# Edits to a minibinder against methylated-DNA--[protein]-cysteine S-methyltransferase

The target was methylated-DNA--[protein]-cysteine S-methyltransferase from Candidatus Altarchaeota, possibly a single domain of it.

Target sequence: MALESDLARYYNGRVVDFSGYELDLTYSTGFQKMVWRVVRKIPYGKTLTYREVAEALGMPKAARAVGNALNENPTPILIPCHRVVGSRDIGGFRGGSALKKRLLKLEGVL

Starting binder: GRIRVTAEYRVRRNRRRLRIRVTSPSGRSETFRIRGLRRIVRRNGDSYTWSGPFGAHIVITDLTPRRLTLVLFIFDEDSDEVTRVRLTVRARRR

Backbone model:
């Protein structure tokens, strides 16, 4: 109920805070969880680069591994991996670059 | 044409499997399979989310051995509009 309603509001262009949803990430690696924790803190309408996420982890050379972890995201939007971009382009996304572009446009980034 | 969603939910020996077929207005179809539903979001029952066909965001709620609620949020490839599709899917007995 609350999740469906919040997602409907998000897709309708409203700013919604998903940080209150507790996630069960039992089957995820420790590294994935570290990456996703940083990413969940990126505010609506803001972005970080893959390198900036790696730097926030204290692992400045791990940008490629960050990308791999984001590609394994089990719950889009609640873990807003679309807010992580390349330094020169928007980068990849599990749902395709067209979807990532649309989510960024929805949030006013593009 | 409208986006059409159909789904088949099966439960055997406590394993929950879901097949979701999304048909675009042009008649193109994609099928997505979930084998072994697991809860991702804790609260208000089991909530499971996936990226699905055509870039859809798939949410499953109210999961029981007999039925589930399936909600998809689907971007139209030709516009920025999102279509929400909601259906109750009953377990099949075959």
């Amino acid at each position: 109920m609350a999740l469906e309603s919040d997602l409907a509001r998000y897709y309708n262009g409203r700013v919604v805070d998903f940080s209150g949803y507790e996630l069960d990430l039992t089957y995820s690696t420790g590294f994935q969880k570290m990456v996703w924790r940083v990413v969940r803190k990126i505010p609506y309408g803001k972005t970080l680069t893959y390198r900036e996420v790696a730097e926030a982890l204290g692992m400045p050379k791990a940008a490629r591994a960050v990308g791999n972890a984001l590609n394994e995201n089990p719950t889009p939007i609640l873990i807003p991996c679309h807010r992580v971009v390349g330094s020169r382009d928007i980068g990849g996304f599990r749902g395709g670059s067209a979807l990532k572009k649309r989510l960024l446009k929805l949030e006013g980034v593009l | 044409g409208r986006i059409r969603v159909t789904a088949e939910y099966r439960v055997r020996r406590n394993r929950r499997r879901l097949r979701i077929r999304v048909t675009s207005p042009s008649g193109r179809s994609e099928t997505f399979r979930i084998r072994g539903l697991r809860r991702i979001v804790r609260r208000n029952g089991d909530s499971y989310t996936w990226s699905g066909p055509f870039g859809a965001h798939i949410v499953i709620t109210d999961l029981t051995p007999r039925r589930l609620t399936l909600v998809l949020f689907i971007f139209d490839e030709d516009s920025d509009e999102v279509t929400r599709v909601r259906l109750t899917v009953r377990a099949r007995r075959r």

All structures and binding outcomes described here were computed, and none was measured.

## Strands 6 and 7 and the neighbouring loops

Asn44Met/Phe75Asn: predicted binding deteriorated versus the current lead, the starting binder. Loop residue Phe75 had packed against target Tyr11, Leu99, Arg102 and Leu103, whereas Asn75 reached only Arg102. Met44, in another loop, met target Thr75, but this probably could not offset the lost hydrophobic cover.

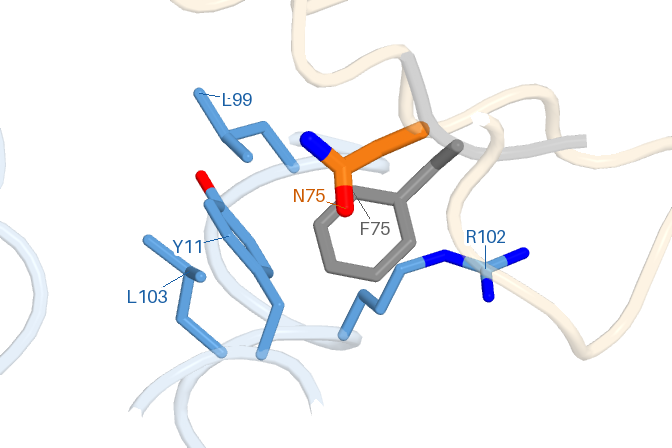
Phe75Asn near target Tyr11, Leu99, Arg102 and Leu103, with the old side chain gray, the new one orange and target residues blue. Each close-up shows one of several predicted models, with close polar atoms joined by dashes; only those that persist from model to model count as bonds in the text.

The binder was changed by Phe73Met/Val82Thr. What followed was a large impairment of predicted binding. On strand 7, Phe73 had covered Leu7, Ala8 and Tyr11 of the target's N-terminal helix; Met73 lost Ala8. Loop position 82 traded packing on target Tyr11 for a hydrogen bond to target Arg102. The pose shifted, perhaps because both edits loosened the hold on that helix.

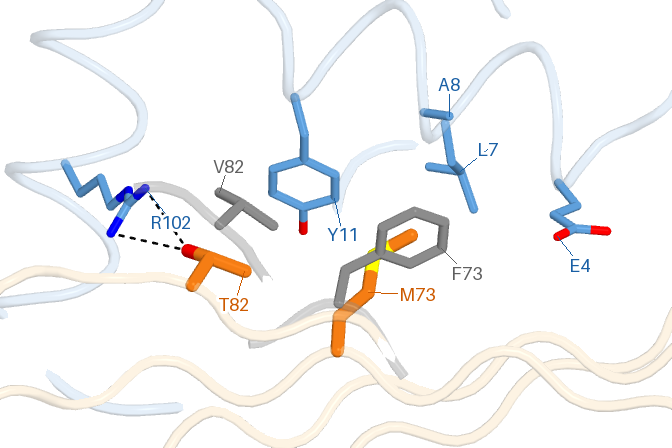
Phe73Met/Val82Thr near target Leu7, Ala8, Tyr11 and Arg102.

Modelled binding after Val59Trp/Asp76Tyr was essentially unchanged. Val59 on strand 6 had only grazed the target, while Trp59 packed against its Leu3, Leu7, Ile77 and Leu78 and hydrogen-bonded to its Tyr11. Tyr76 preserved a backbone bond to target Arg102. Binder Arg42 lost its salt bridge to target Asp24, possibly cancelling the gain.

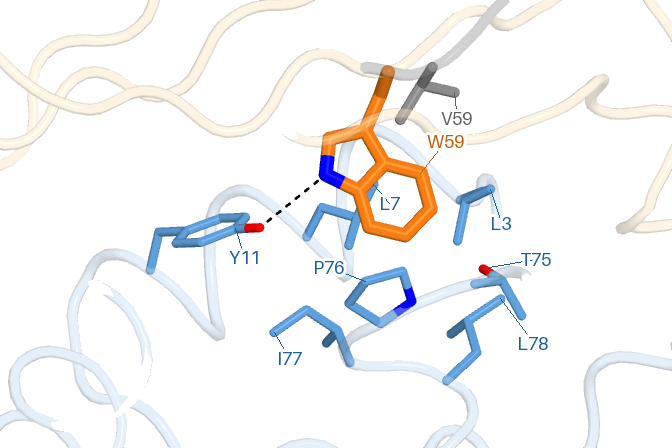
Val59Trp among target Leu3, Leu7, Tyr11, Ile77 and Leu78.

Ser51Thr/Phe73Ile: predicted binding held steady versus the current lead. Thr51 on strand 5 settled against target Pro76, which serine had scarcely reached. Ile73 kept target Leu7 and gained Glu4, but left Ala8 and Tyr11, and the pose shifted. An aromatic ring at 73 was thus dispensable, at least alongside Thr51.

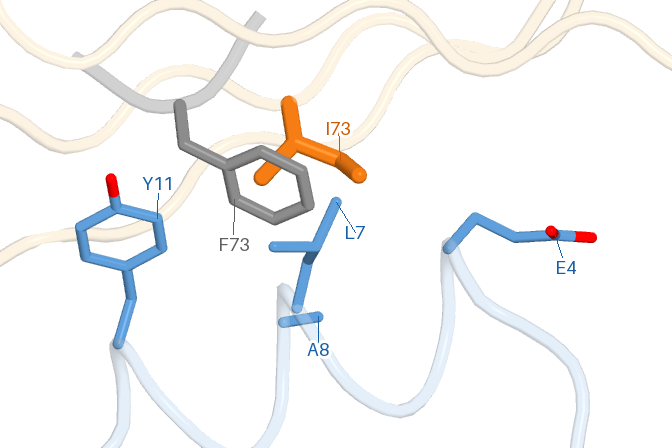
Phe73Ile beside target Glu4, Leu7, Ala8 and Tyr11.

## Strands 4 and 5 and the target's loops

The next mutant carried Ile40Val/Asn44Phe, with no net effect on computed binding. Val40 on strand 4 retained the backbone pairing with target Asp24 and the packing on Thr75, and added Pro74. Phe44 reached target Leu3 and Tyr21, but binder Val41 let go of Leu3, suggesting that packing was merely redistributed.

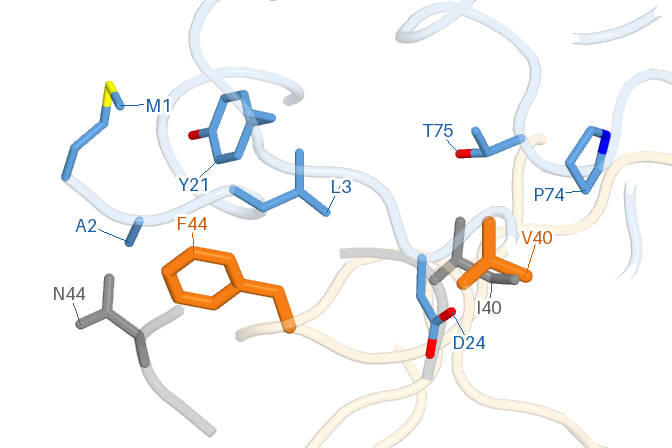
Ile40Val/Asn44Phe near target Leu3, Tyr21, Asp24, Pro74 and Thr75.

Expected binding after Ser29Arg/Thr49Ser stayed about the same. Position 29 on strand 3 made no lasting target contact in either form. On strand 5, Ser49 kept threonine's hydrogen bond and packing with target Thr75 but lost the bond to the Pro74 backbone. Backbone bonds from binder residues 76, 77 and 79 to target Arg102 also disappeared, at little apparent cost.

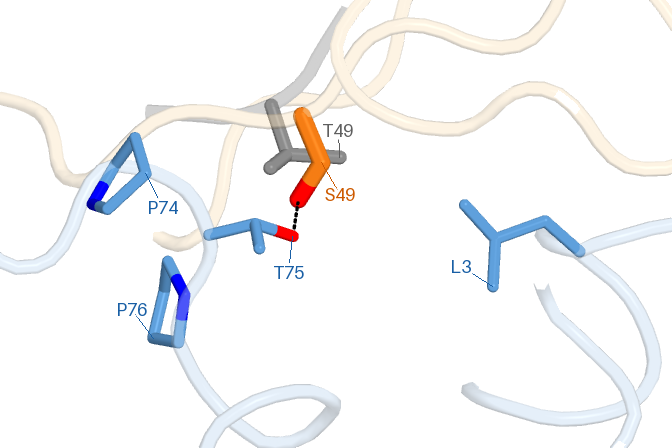
Thr49Ser beside target Pro74, Thr75 and Pro76.

Ser51Leu/Glu77Leu: modelled binding remained level with the current lead. The larger, nonpolar Leu51 packed against target Pro76, Phe93 and Leu99, while loop position 77 gave up its backbone bond to target Arg102. Binder His57 lost contact with target Pro76, so gains and losses may have balanced.

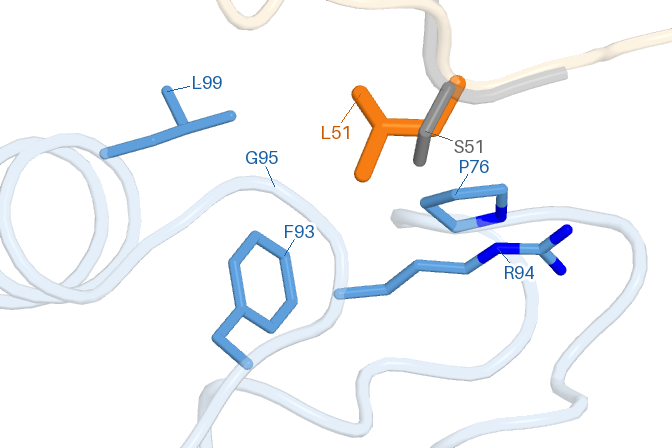
Ser51Leu near target Pro76, Phe93 and Leu99.

The edits Ile40Asn/Phe73Gly brought a large impairment of predicted binding. The mutant could not be placed reliably on the target, so its contacts were unknown. Ile40 had rested on target Thr75, and Phe73 on the N-terminal helix. Removing hydrophobic side chains from both was a plausible cause, and glycine also tends to destabilize strands.

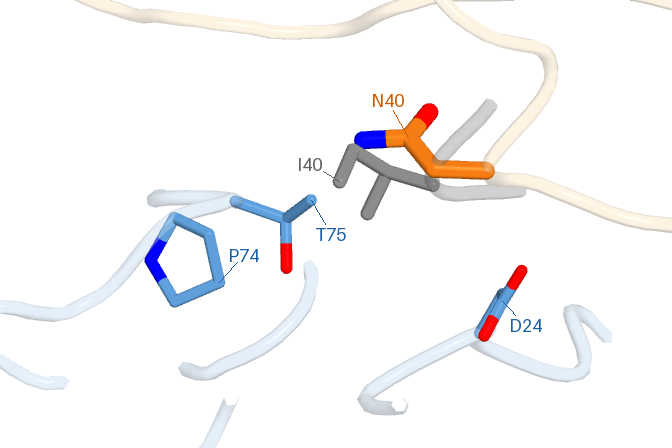
Ile40Asn with target Asp24, Pro74 and Thr75.

Computed binding after Thr49His/Phe75Trp was little changed. His49 still hydrogen-bonded to target Thr75, moved its other bond from the backbone of target Pro74 to that of Pro76, and added packing on Leu78. Trp75 kept target Leu99 and Arg102, exchanging Tyr11 and Leu103 for Ala98. Both replacements appeared able to fill their predecessors' roles.

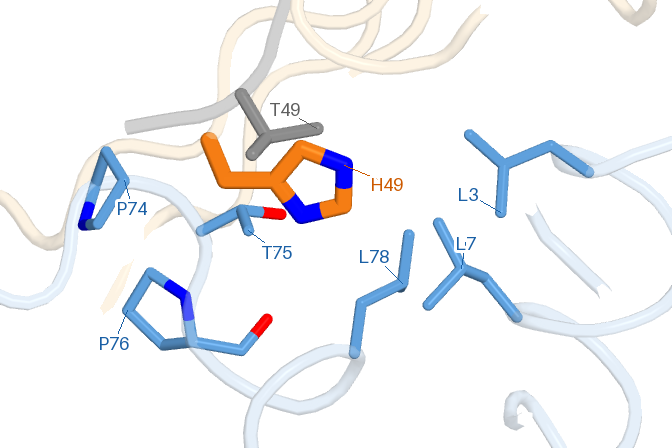
Thr49His near target Pro74, Thr75, Pro76 and Leu78.

Thr49Val/Arg84Val: predicted binding deteriorated versus the current lead. Valine resembles threonine in shape but lacks its hydroxyl, and Val49 lost the hydrogen bonds to target Pro74 and Thr75. On strand 8, Val84 could not replace arginine's salt bridge to target Glu4. Neither valine made steady contact, and either loss could have been responsible.

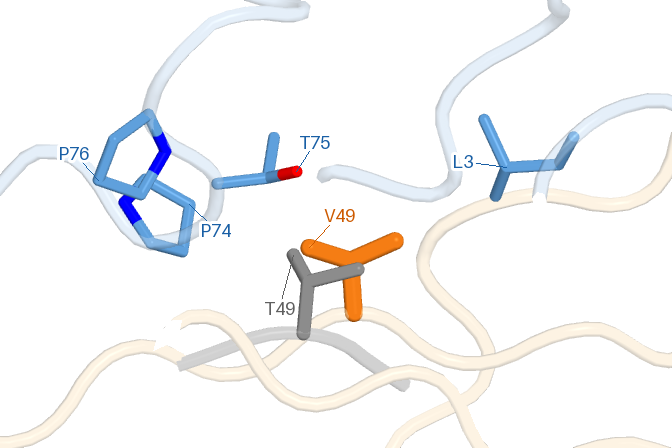
Thr49Val beside target Pro74, Thr75 and Pro76.

The binder was changed by Arg43His/Trp50Phe. Predicted binding was enhanced, and this mutant became the current lead. On strand 4, Arg43 had only brushed target Glu22, whereas His43 packed against target Tyr21, plausibly a good partner for its ring. Phe50, like tryptophan, lay only loosely against target Pro74 and Pro76. Binder Val59 also gained packing on target Leu3, and neither edit could be credited alone.

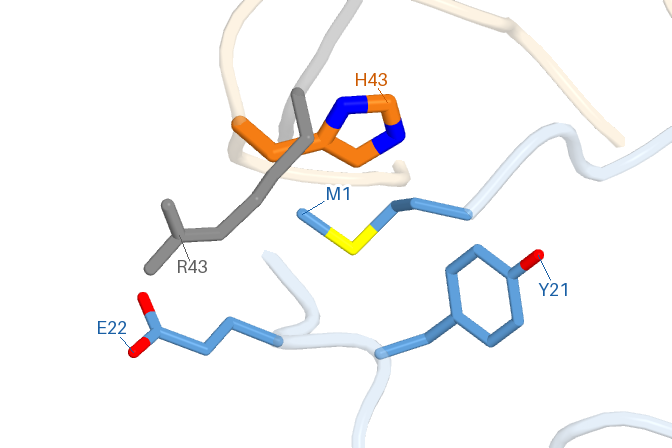
Arg43His near target Met1, Tyr21 and Glu22.

Modelled binding after Val41Ile/Phe54Pro was reduced relative to the new lead. Ile41 on strand 4 added target Leu3 and Leu78 to valine's contact with Tyr21, although binder Val59 lost Leu3. Pro54, in a loop, grazed target Gly95, where phenylalanine had made no steady contact. The contacts did not clearly explain the decline; proline may have strained the loop.

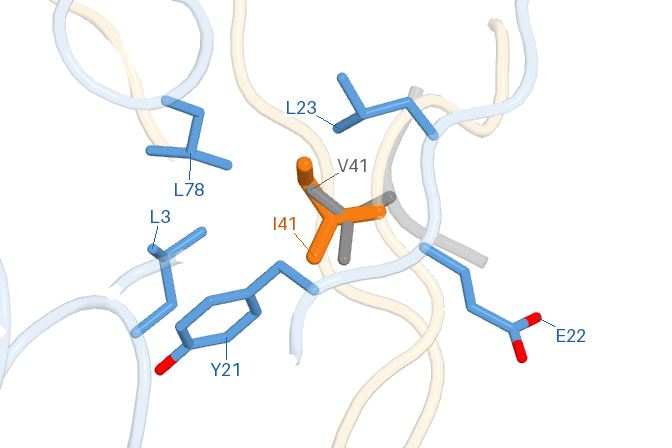
Val41Ile among target Leu3, Tyr21, Leu23 and Leu78.

## Strand 7 and the target's N-terminal helix

Val71Glu/Phe73Arg: predicted binding deteriorated sharply versus the current lead. Val71 on strand 7 had packed against target Glu4, and Glu71 brought a like charge close to it. Arg73 kept target Tyr11 but lost Leu7 and Ala8. Repulsion and poorer nonpolar packing probably outweighed the polar contacts gained elsewhere.

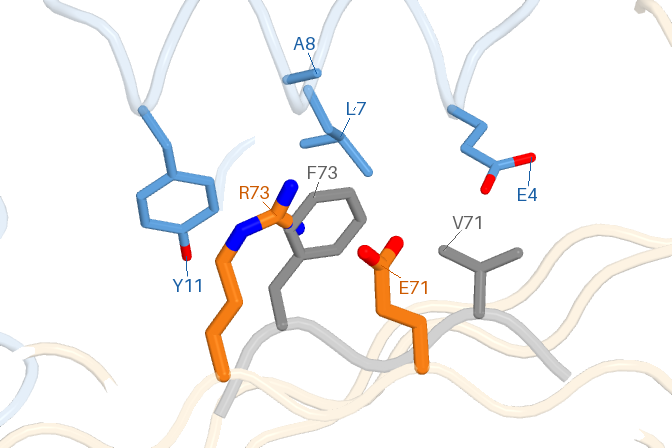
Val71Glu/Phe73Arg facing target Glu4, Leu7, Ala8 and Tyr11.

The mutant Val71Pro/Phe73Leu showed a large impairment of computed binding. No dependable pose emerged to show what replaced the packing on the target helix. Proline lacks the backbone NH used in strand pairing and may have disrupted strand 7, so the result said little about Leu73 itself.

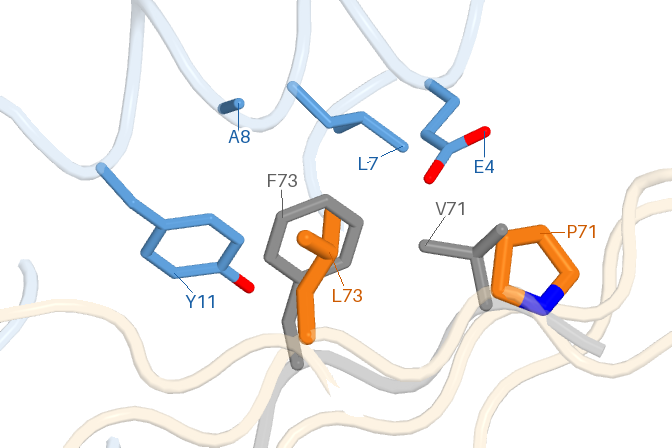
Val71Pro/Phe73Leu with target Glu4, Leu7, Ala8 and Tyr11.

Expected binding after His43Gln/Phe73Lys was greatly reduced, and the pose was again uncertain. The edits removed the ring that had lain on target Tyr21 and put a charge where Phe73 had covered target Leu7 and Ala8. Both changes may have contributed.

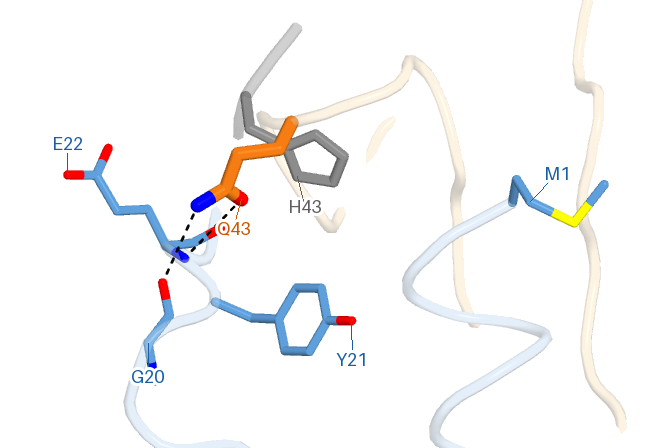
His43Gln with target Gly20, Tyr21 and Glu22.

## Strands 3 and 5

Phe32Tyr/Asp46Lys: predicted binding improved over the current lead, and both edits were kept. Neither position 32 on strand 3 nor position 46 on strand 5 steadily touched the target, before or after, so the effect was presumably indirect. Binder Tyr48 gained a hydrogen bond to the backbone of target Leu3, and binder Val41 gained packing on target Leu23 and Leu78. Binder Thr49 lost its bond to target Thr75, which was evidently not essential here.

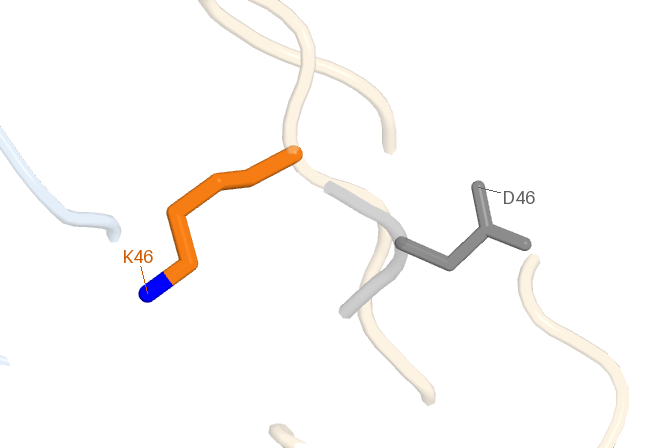
Asp46Lys, with the old binder laid onto the new pose and no target residue close enough to be drawn.

## The resulting interface

The best design carried Phe32Tyr/Arg43His/Asp46Lys/Trp50Phe. It had a confidently modelled interface and was predicted to bind far better than the starting binder.

Final binder: GRIRVTAEYRVRRNRRRLRIRVTSPSGRSETYRIRGLRRIVRHNGKSYTFSGPFGAHIVITDLTPRRLTLVLFIFDEDSDEVTRVRLTVRARRR

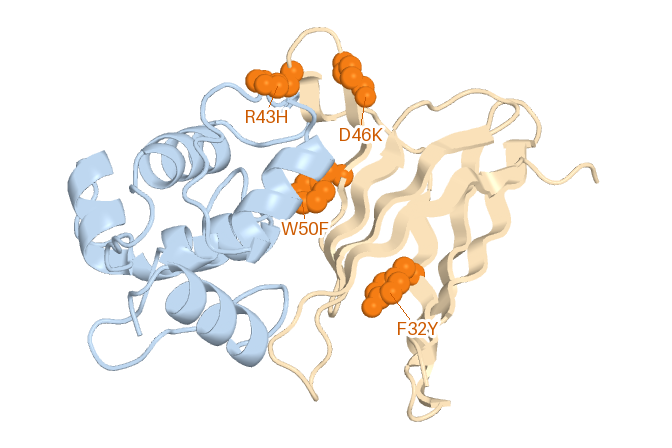
The whole final complex, with the target pale blue, the binder pale orange and side chains that differ from the start as orange spheres.

The predictions favored nonpolar cover of the target's N-terminal helix, supplied by binder Val71 against Glu4, Phe73 against Leu7, Ala8 and Tyr11, and Val59 and Tyr48 against Leu3. Isoleucine was tolerated at 73 in one pairing. At binder position 75, a large aromatic side chain facing target Leu99 appeared suitable. Binder His57 hydrogen-bonded to target Tyr11, and binder Arg86 complemented the charge of target Glu4.

Along the target's loops, the favored design paired the backbones of binder residues 40 and 42 with target Asp24 and Glu22. It had aliphatic side chains at 40 and 41, histidine at 43 against target Tyr21, and phenylalanine at 50 against target Leu7, Thr75 and Pro76. Serine and histidine were both acceptable in place of Thr49.

The predictions disfavored mutants with a charged residue, glycine or methionine at binder position 73, an acid at 71, proline at 71 or 54, asparagine at 40 or 75, or valines at 49 and 84. Each came with a second edit, so these cautions remain inferences. Added hydrophobic bulk at 44, 51 or 59 made new contacts but brought no predicted gain in the pairings tried.